# Replacements in a minibinder against a deazaflavin-dependent nitroreductase

The starting design is an 82-residue minibinder that rests its first and third helices against a largely helical, nonpolar surface of a deazaflavin-dependent nitroreductase from the Terrabacteria group.

Target: MPGPRDRPIEARQIPSWVPFFNLVAKPLLKLGVPMGPDVLITVRGRKTGLPRTTPVTICEYGGRRGFISPFGETNWARNLRAAGIATISFGRRRESVRVVELGHAEAVAFIRDVIAPIARTSRFGNWFVRNVDRIDIDDPEEAEFGRPVFEILK

Starting design: SNLESYEYFAKLVPKVIIFDYKADKKMKKAKGKGKKKVKKSIKDKARKYIKKLEELKKDPELSPEMKSLIDLLIDFLKLLLQ

Predicted structure:
Amino acid sequence: MPGPRDRPIEARQIPSWVPFFNLVAKPLLKLGVPMGPDVLITVRGRKTGLPRTTPVTICEYGGRRGFISPFGETNWARNLRAAGIATISFGRRRESVRVVELGHAEAVAFIRDVIAPIARTSRFGNWFVRNVDRIDIDDPEEAEFGRPVFEILK
Amino acid sequence: SNLESYEYFAKLVPKVIIFDYKADKKMKKAKGKGKKKVKKSIKDKARKYIKKLEELKKDPELSPEMKSLIDLLIDFLKLLLQ
């Protein structure tokens, strides 16, 4: 018999403000306006072959780099999984990268060893990760659930 | 009208985003005697932007999605006041 209230299913959904934020952030990042660790990622659409560009946070710590899709199976995450490659850009800087999607154990470790240290280095980073991304960096097992994680290969 | 409200949103929101990230950078760089002045100037500007965003949020022409972004920006600005 379930308890008085079942734990809510933690659905990873794209918040309704994200498209408006991306509408504003994309031209700013194209111009090279610093927005913390945010960059543009360009990945070919898996069905169309056309390039698609989205603001994302690049996570870099201890010589490791990667991405997490905090809101779940986003279009950019699905396209990146299919393509295995992407271009990251900020202003005039461009870098072609190859990625691997991490399995559960490795993704949990990436959250613990890369994402959490980044978030803990700044008050804004900590606030953003916890309140905007809603990632509990103190519980990497829960944080990984439903959030694709990609590591950039050397 | 819708057009006027959306035009104000489109002008104000990028200014707030730019200010938030620039202000964080300036606070980290400020040292010595100038640190108090930089913090006060940043906090004064943050309070002005919060007021403008709170007034904009009351506009019935804005969608709930636009108001949610306004809420995010207000929260970001409030972090500067801590």

The binder's first helix covers target Phe21, Val24, Leu28 and the loop from Pro34 to Gly36, and reaches Phe124. Its third helix runs from target Ser16, Trp17 and Phe20 to Arg123, Phe124 and Trp127.

All structures and outcomes are computed rather than measured, with each effect obtained by comparing the scores of predicted interfaces. Each step makes replacements in the incumbent, the best binder so far.

## Leucine 69 to phenylalanine

Binder Leu69 sits among target Trp17, Phe20 and Phe21. With phenylalanine there, the modelled interface deteriorates, and leucine stays. The new ring keeps only Trp17, and neighboring binder Glu65 and Ser68 also lose contacts, suggesting that it is too bulky for this aromatic cluster.

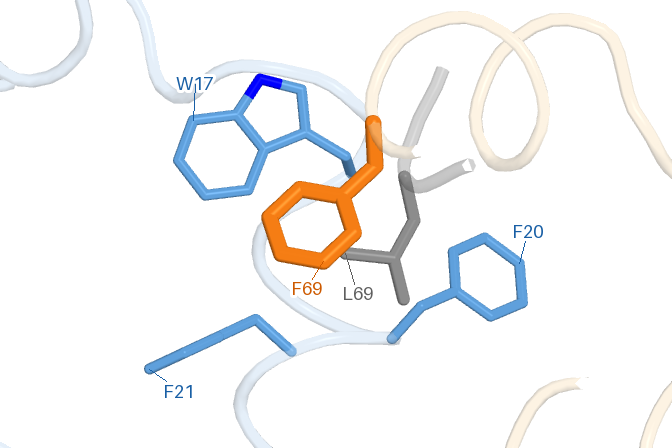
Leucine 69 to phenylalanine, with the old side chain gray, the new one orange, and target Trp17, Phe20 and Phe21 blue. Dashes in these pictures mark polar contacts in a single prediction; the text counts only contacts that most of the models share.

## Glutamate 65 to proline

Binder Glu65, early in the third helix, touches target Ser16 and Phe20. The proline variant is superior by the score and becomes the incumbent. Its partners are unchanged, but proline often suits a helix's first turn, and an uncharged ring may be a better neighbor for Phe20.

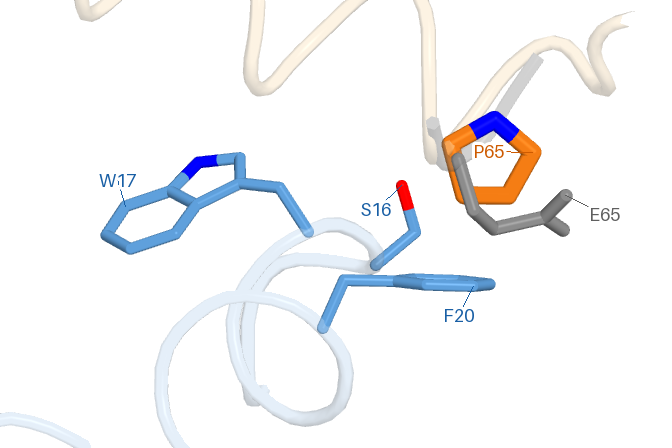
Glutamate 65 to proline, near target Ser16, Trp17 and Phe20.

## Tyrosine 21 to arginine and aspartate 24 to glutamate

In the first helix, Tyr21 lies against target Met35 and Gly36, while Asp24 grazes target Phe124. The double replacement underperforms in silico and is dropped. The binder shifts, with Arg21 only brushing target Pro34 and Glu24 only brushing Ser122. Losing the ring against the loop may matter, but the two effects cannot be separated.

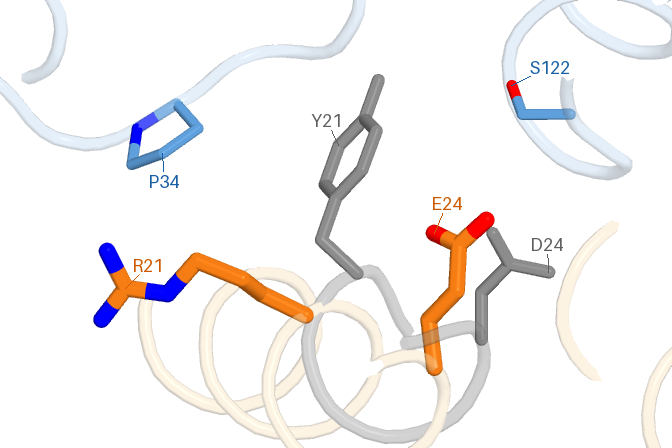
Tyrosine 21 to arginine and aspartate 24 to glutamate, with the old binder laid onto the new pose, beside target Pro34 and Ser122.

## Leucine 72 to valine

Binder Leu72, in the third helix, contacts target Trp17 and Val132. Valine makes a better predicted binder and is carried forward. It touches only Trp17, so added contact cannot explain the gain; a shorter side chain may let the helix settle more comfortably.

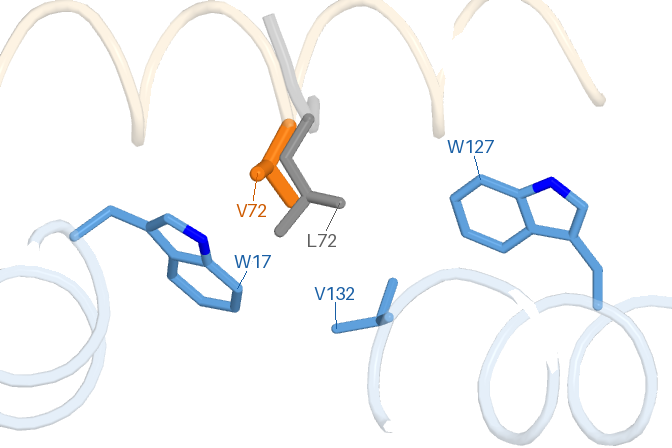
Leucine 72 to valine, with target Trp17, Trp127 and Val132.

## Leucine 69 to phenylalanine, alongside Pro65 and Val72

Binder Leu69 still meets target Trp17, Phe20 and Phe21. This time phenylalanine is predicted to bind far more weakly, and it is rejected. The ring reaches all three partners, but binder Ile17 loses target Phe21, perhaps crowded out by the larger neighbor.

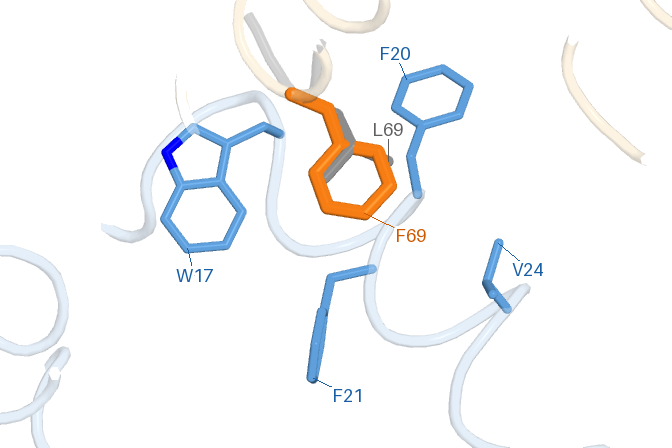
Leucine 69 to phenylalanine, among target Trp17, Phe20, Phe21 and Val24.

## Serine 68 to alanine

Binder Ser68 rests against target Trp17. The score is about the same with alanine, so serine remains. Alanine makes the same contact, which suggests that the hydroxyl contributes little.

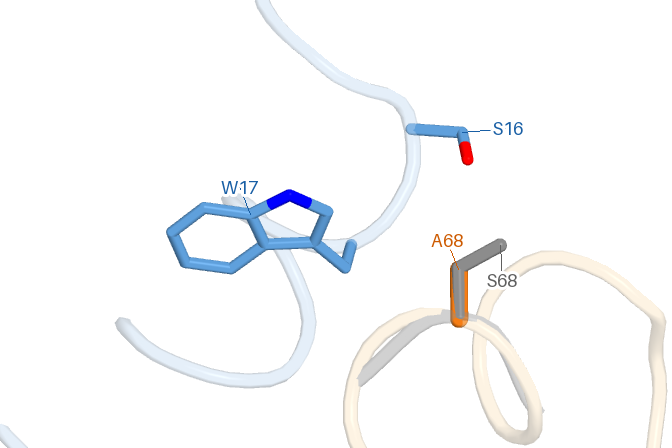
Serine 68 to alanine, beside target Ser16 and Trp17.

## Phenylalanine 76 to methionine

Binder Phe76, in the third helix, presses on target Phe124. Methionine is far inferior by the score and is not kept. It merely skims Phe124 and Trp127, and contacts along the binder's first helix rearrange. In this setting, the flexible chain apparently cannot stand in for the ring.

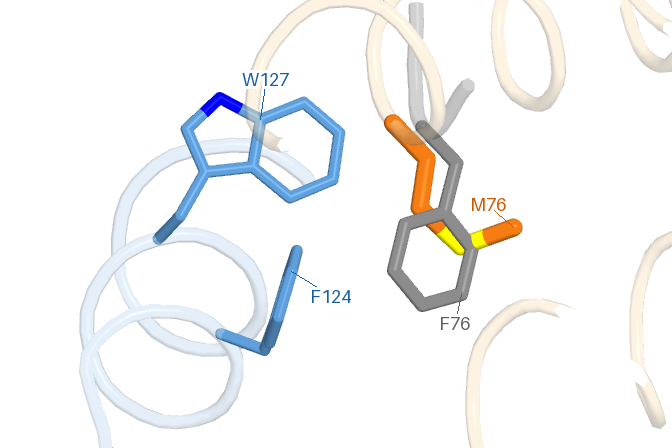
Phenylalanine 76 to methionine, facing target Phe124 and Trp127.

## Phenylalanine 76 to methionine and leucine 79 to phenylalanine

Binder Phe76 touches target Phe124, and Leu79, one turn along, touches Phe124 and Trp127. The modelled interface improves, and both replacements enter the incumbent. Met76 now nestles against target Phe124, Trp127 and Phe128, while Phe79 keeps leucine's partners and adds Arg123.

Since methionine alone fares badly in the same background, Phe79 makes the difference, although it is never tested by itself. Plausibly, the ring at 79 restores aromatic packing while methionine adapts to the space beside it.

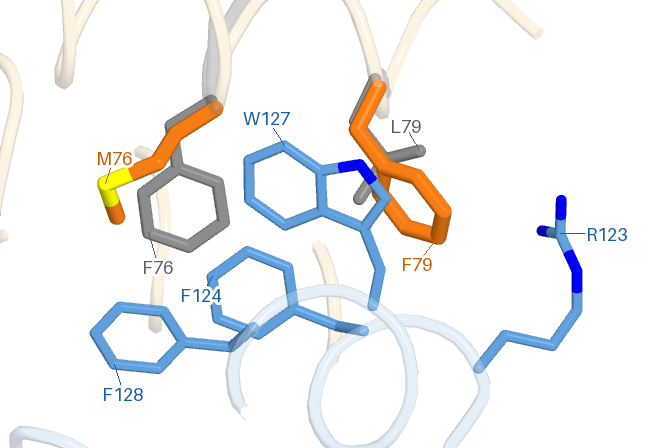
Leucine 79 to phenylalanine and phenylalanine 76 to methionine, with target Arg123, Phe124, Trp127 and Phe128.

## Aspartate 75 to isoleucine and phenylalanine 79 to tyrosine

Binder Asp75 contacts target Trp127, and Phe79 contacts Arg123, Phe124 and Trp127. This pair yields a much poorer predicted binder and is discarded. Tyr79 keeps those partners, Ile75 adds Phe124, and binder Gln82 forms a hydrogen bond to Arg123. However, the first helix loses contacts with target Val24, Leu28 and Met35. Local gains may come at the other helix's expense, though neither replacement can be singled out.

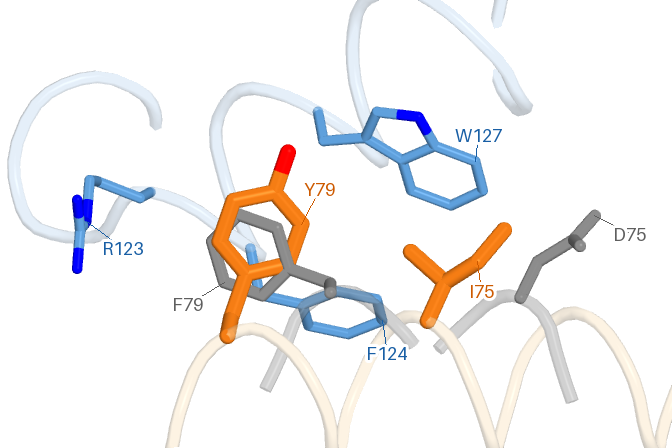
Phenylalanine 79 to tyrosine and aspartate 75 to isoleucine, against target Arg123, Phe124 and Trp127.

## Leucine 69 to phenylalanine, alongside Met76 and Phe79

Binder Leu69 remains against target Trp17, Phe20 and Phe21. The phenylalanine variant underperforms in silico, leaving the incumbent unchanged. The ring holds these partners, but binder Ile17 again loses target Phe21, consistent with crowding.

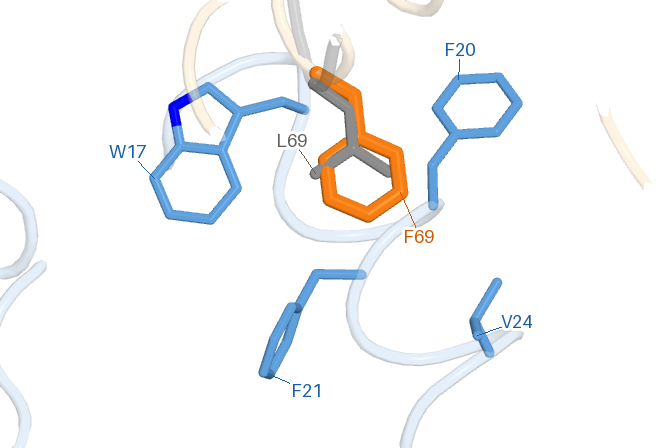
Leucine 69 to phenylalanine, surrounded by target Trp17, Phe20, Phe21 and Val24.

## Aspartate 75 to glycine

Binder Asp75 leans on target Trp127. Glycine is predicted to bind more weakly and is set aside. Without a side chain it scarcely reaches Trp127, and it may also loosen the helix, a cost that nothing here offsets.

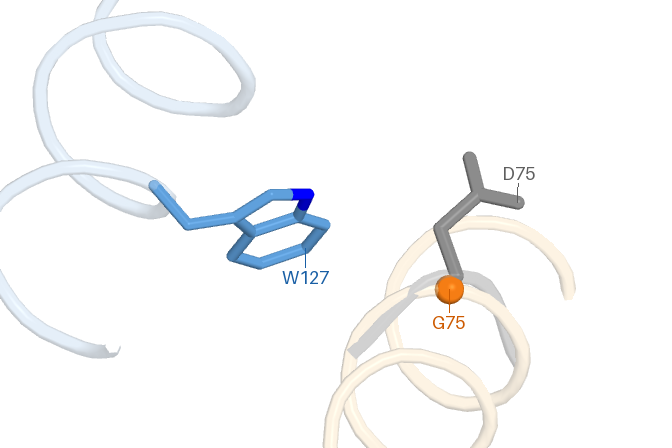
Aspartate 75 to glycine, next to target Trp127.

## Serine 68 to alanine, alongside Met76 and Phe79

Binder Ser68 still touches target Trp17. Alanine performs comparably in silico, and serine is retained. The contact persists, so either small residue seems adequate.

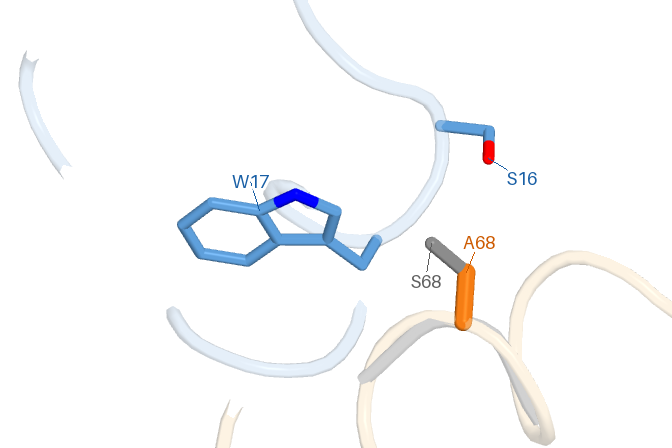
Serine 68 to alanine, near target Ser16 and Trp17.

## Aspartate 75 to glutamate

This replacement lengthens binder Asp75, which contacts target Trp127, while preserving its charge. The modelled interface deteriorates sharply, and aspartate stays. Glu75 still meets Trp127, but binder Ile17 loses target Val24, and binder Tyr21 loses Met35 and Phe124. The extra length may disturb how the first helix sits.

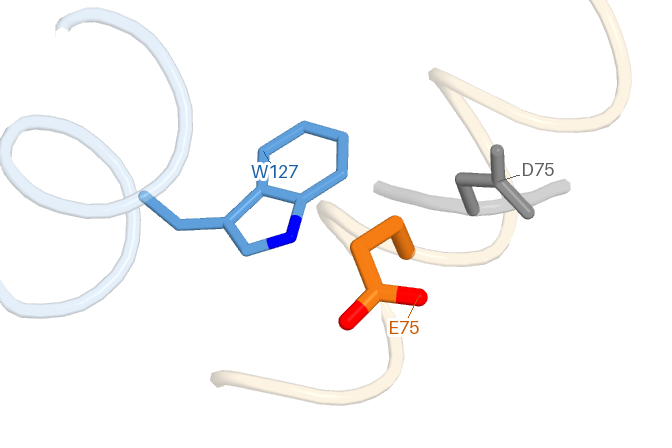
Aspartate 75 to glutamate, beside target Trp127.

## Aspartate 24 to valine and leucine 69 to isoleucine

Binder Asp24 touches target Phe124, while Leu69 lies among Trp17, Phe20 and Phe21. The variant is far inferior by the score and is rejected. No reliable placement of the binder emerges, so there are no contacts to explain the result or to implicate either replacement.

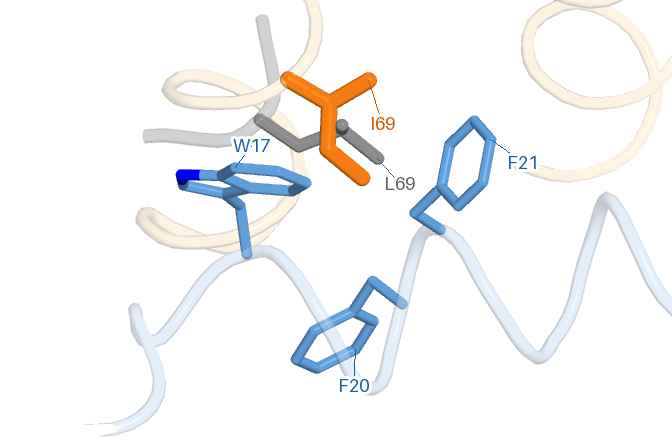
Leucine 69 to isoleucine, with target Trp17, Phe20 and Phe21.

## Proline 14 to alanine

Binder Pro14, within the first helix, contacts target Val24 and Leu28. Alanine outperforms it in silico and joins the incumbent. Ala14 touches only Leu28, and binder Tyr21 loses target Phe124, so the contacts do not explain the gain. Restoring a backbone hydrogen bond donor may make the helix more regular.

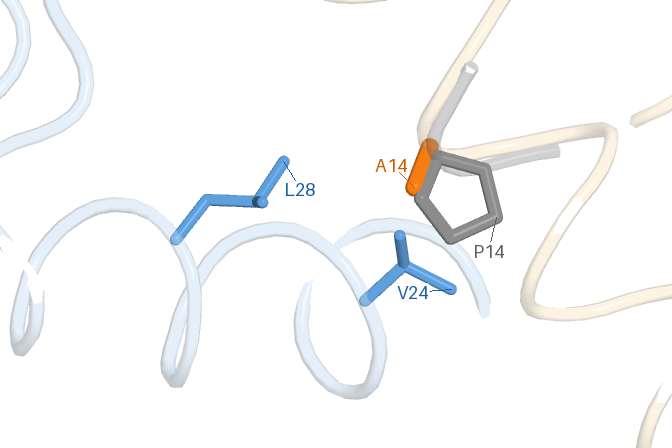
Proline 14 to alanine, near target Val24 and Leu28.

## Aspartate 20 to valine and aspartate 75 to glycine

Binder Asp20, in the first helix, just brushes target Phe124, and Asp75 rests on Trp127. The pair is predicted to bind more tightly, and both replacements are kept. Val20 sits against Phe124, binder Tyr21 regains that residue, and binder Ile17 gains target Leu28. Gly75 hardly touches Trp127.

Glycine alone was unfavorable earlier, which points toward the nonpolar valine as the source of the gain. That comparison predates Ala14, however, and valine is never tested alone.

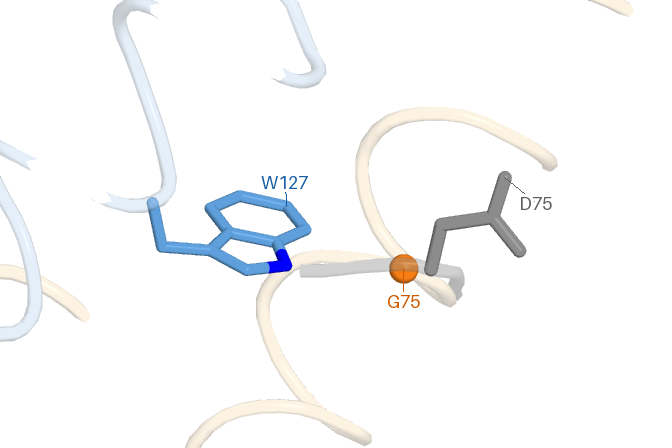
Aspartate 75 to glycine, alongside target Trp127.

## The resulting design

The best design carries Ala14, Val20, Pro65, Val72, Gly75, Met76 and Phe79. It is a far better predicted binder than the starting design, and its interface is modelled with confidence.

Final design: SNLESYEYFAKLVAKVIIFVYKADKKMKKAKGKGKKKVKKSIKDKARKYIKKLEELKKDPELSPPMKSLIDVLIGMLKFLLQ

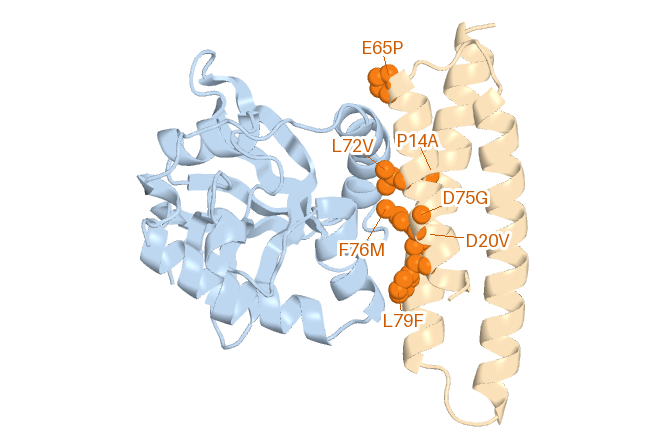
The whole final complex, with the target pale blue, the binder pale orange, and side chains that differ from the start as orange spheres.

## What the target asks of a binder

The predictions favor closely fitted nonpolar side chains over two aromatic patches. At target Trp17, Phe20 and Phe21, they favor binder Leu69, flanked by proline at 65, a small residue at 68 and valine at 72. At target Phe124, Trp127 and Phe128, they favor Met76 paired with Phe79, with Val20 approaching from the first helix. That helix also covers target Val24 and Leu28 with Val13, Ala14, Ile17 and Ile18, and lays Tyr21 against target Met35 and Gly36.

The predictions disfavor phenylalanine at binder position 69, methionine at 76 without the ring at 79, proline at 14, and glutamate at 75. Glycine at 75 is supported only in the design with Ala14 and Val20. The pairs Arg21 with Glu24, Ile75 with Tyr79, and Val24 with Ile69 in the binder also fare poorly. More contact at one position need not help, so each replacement is best judged by how both helices sit afterward.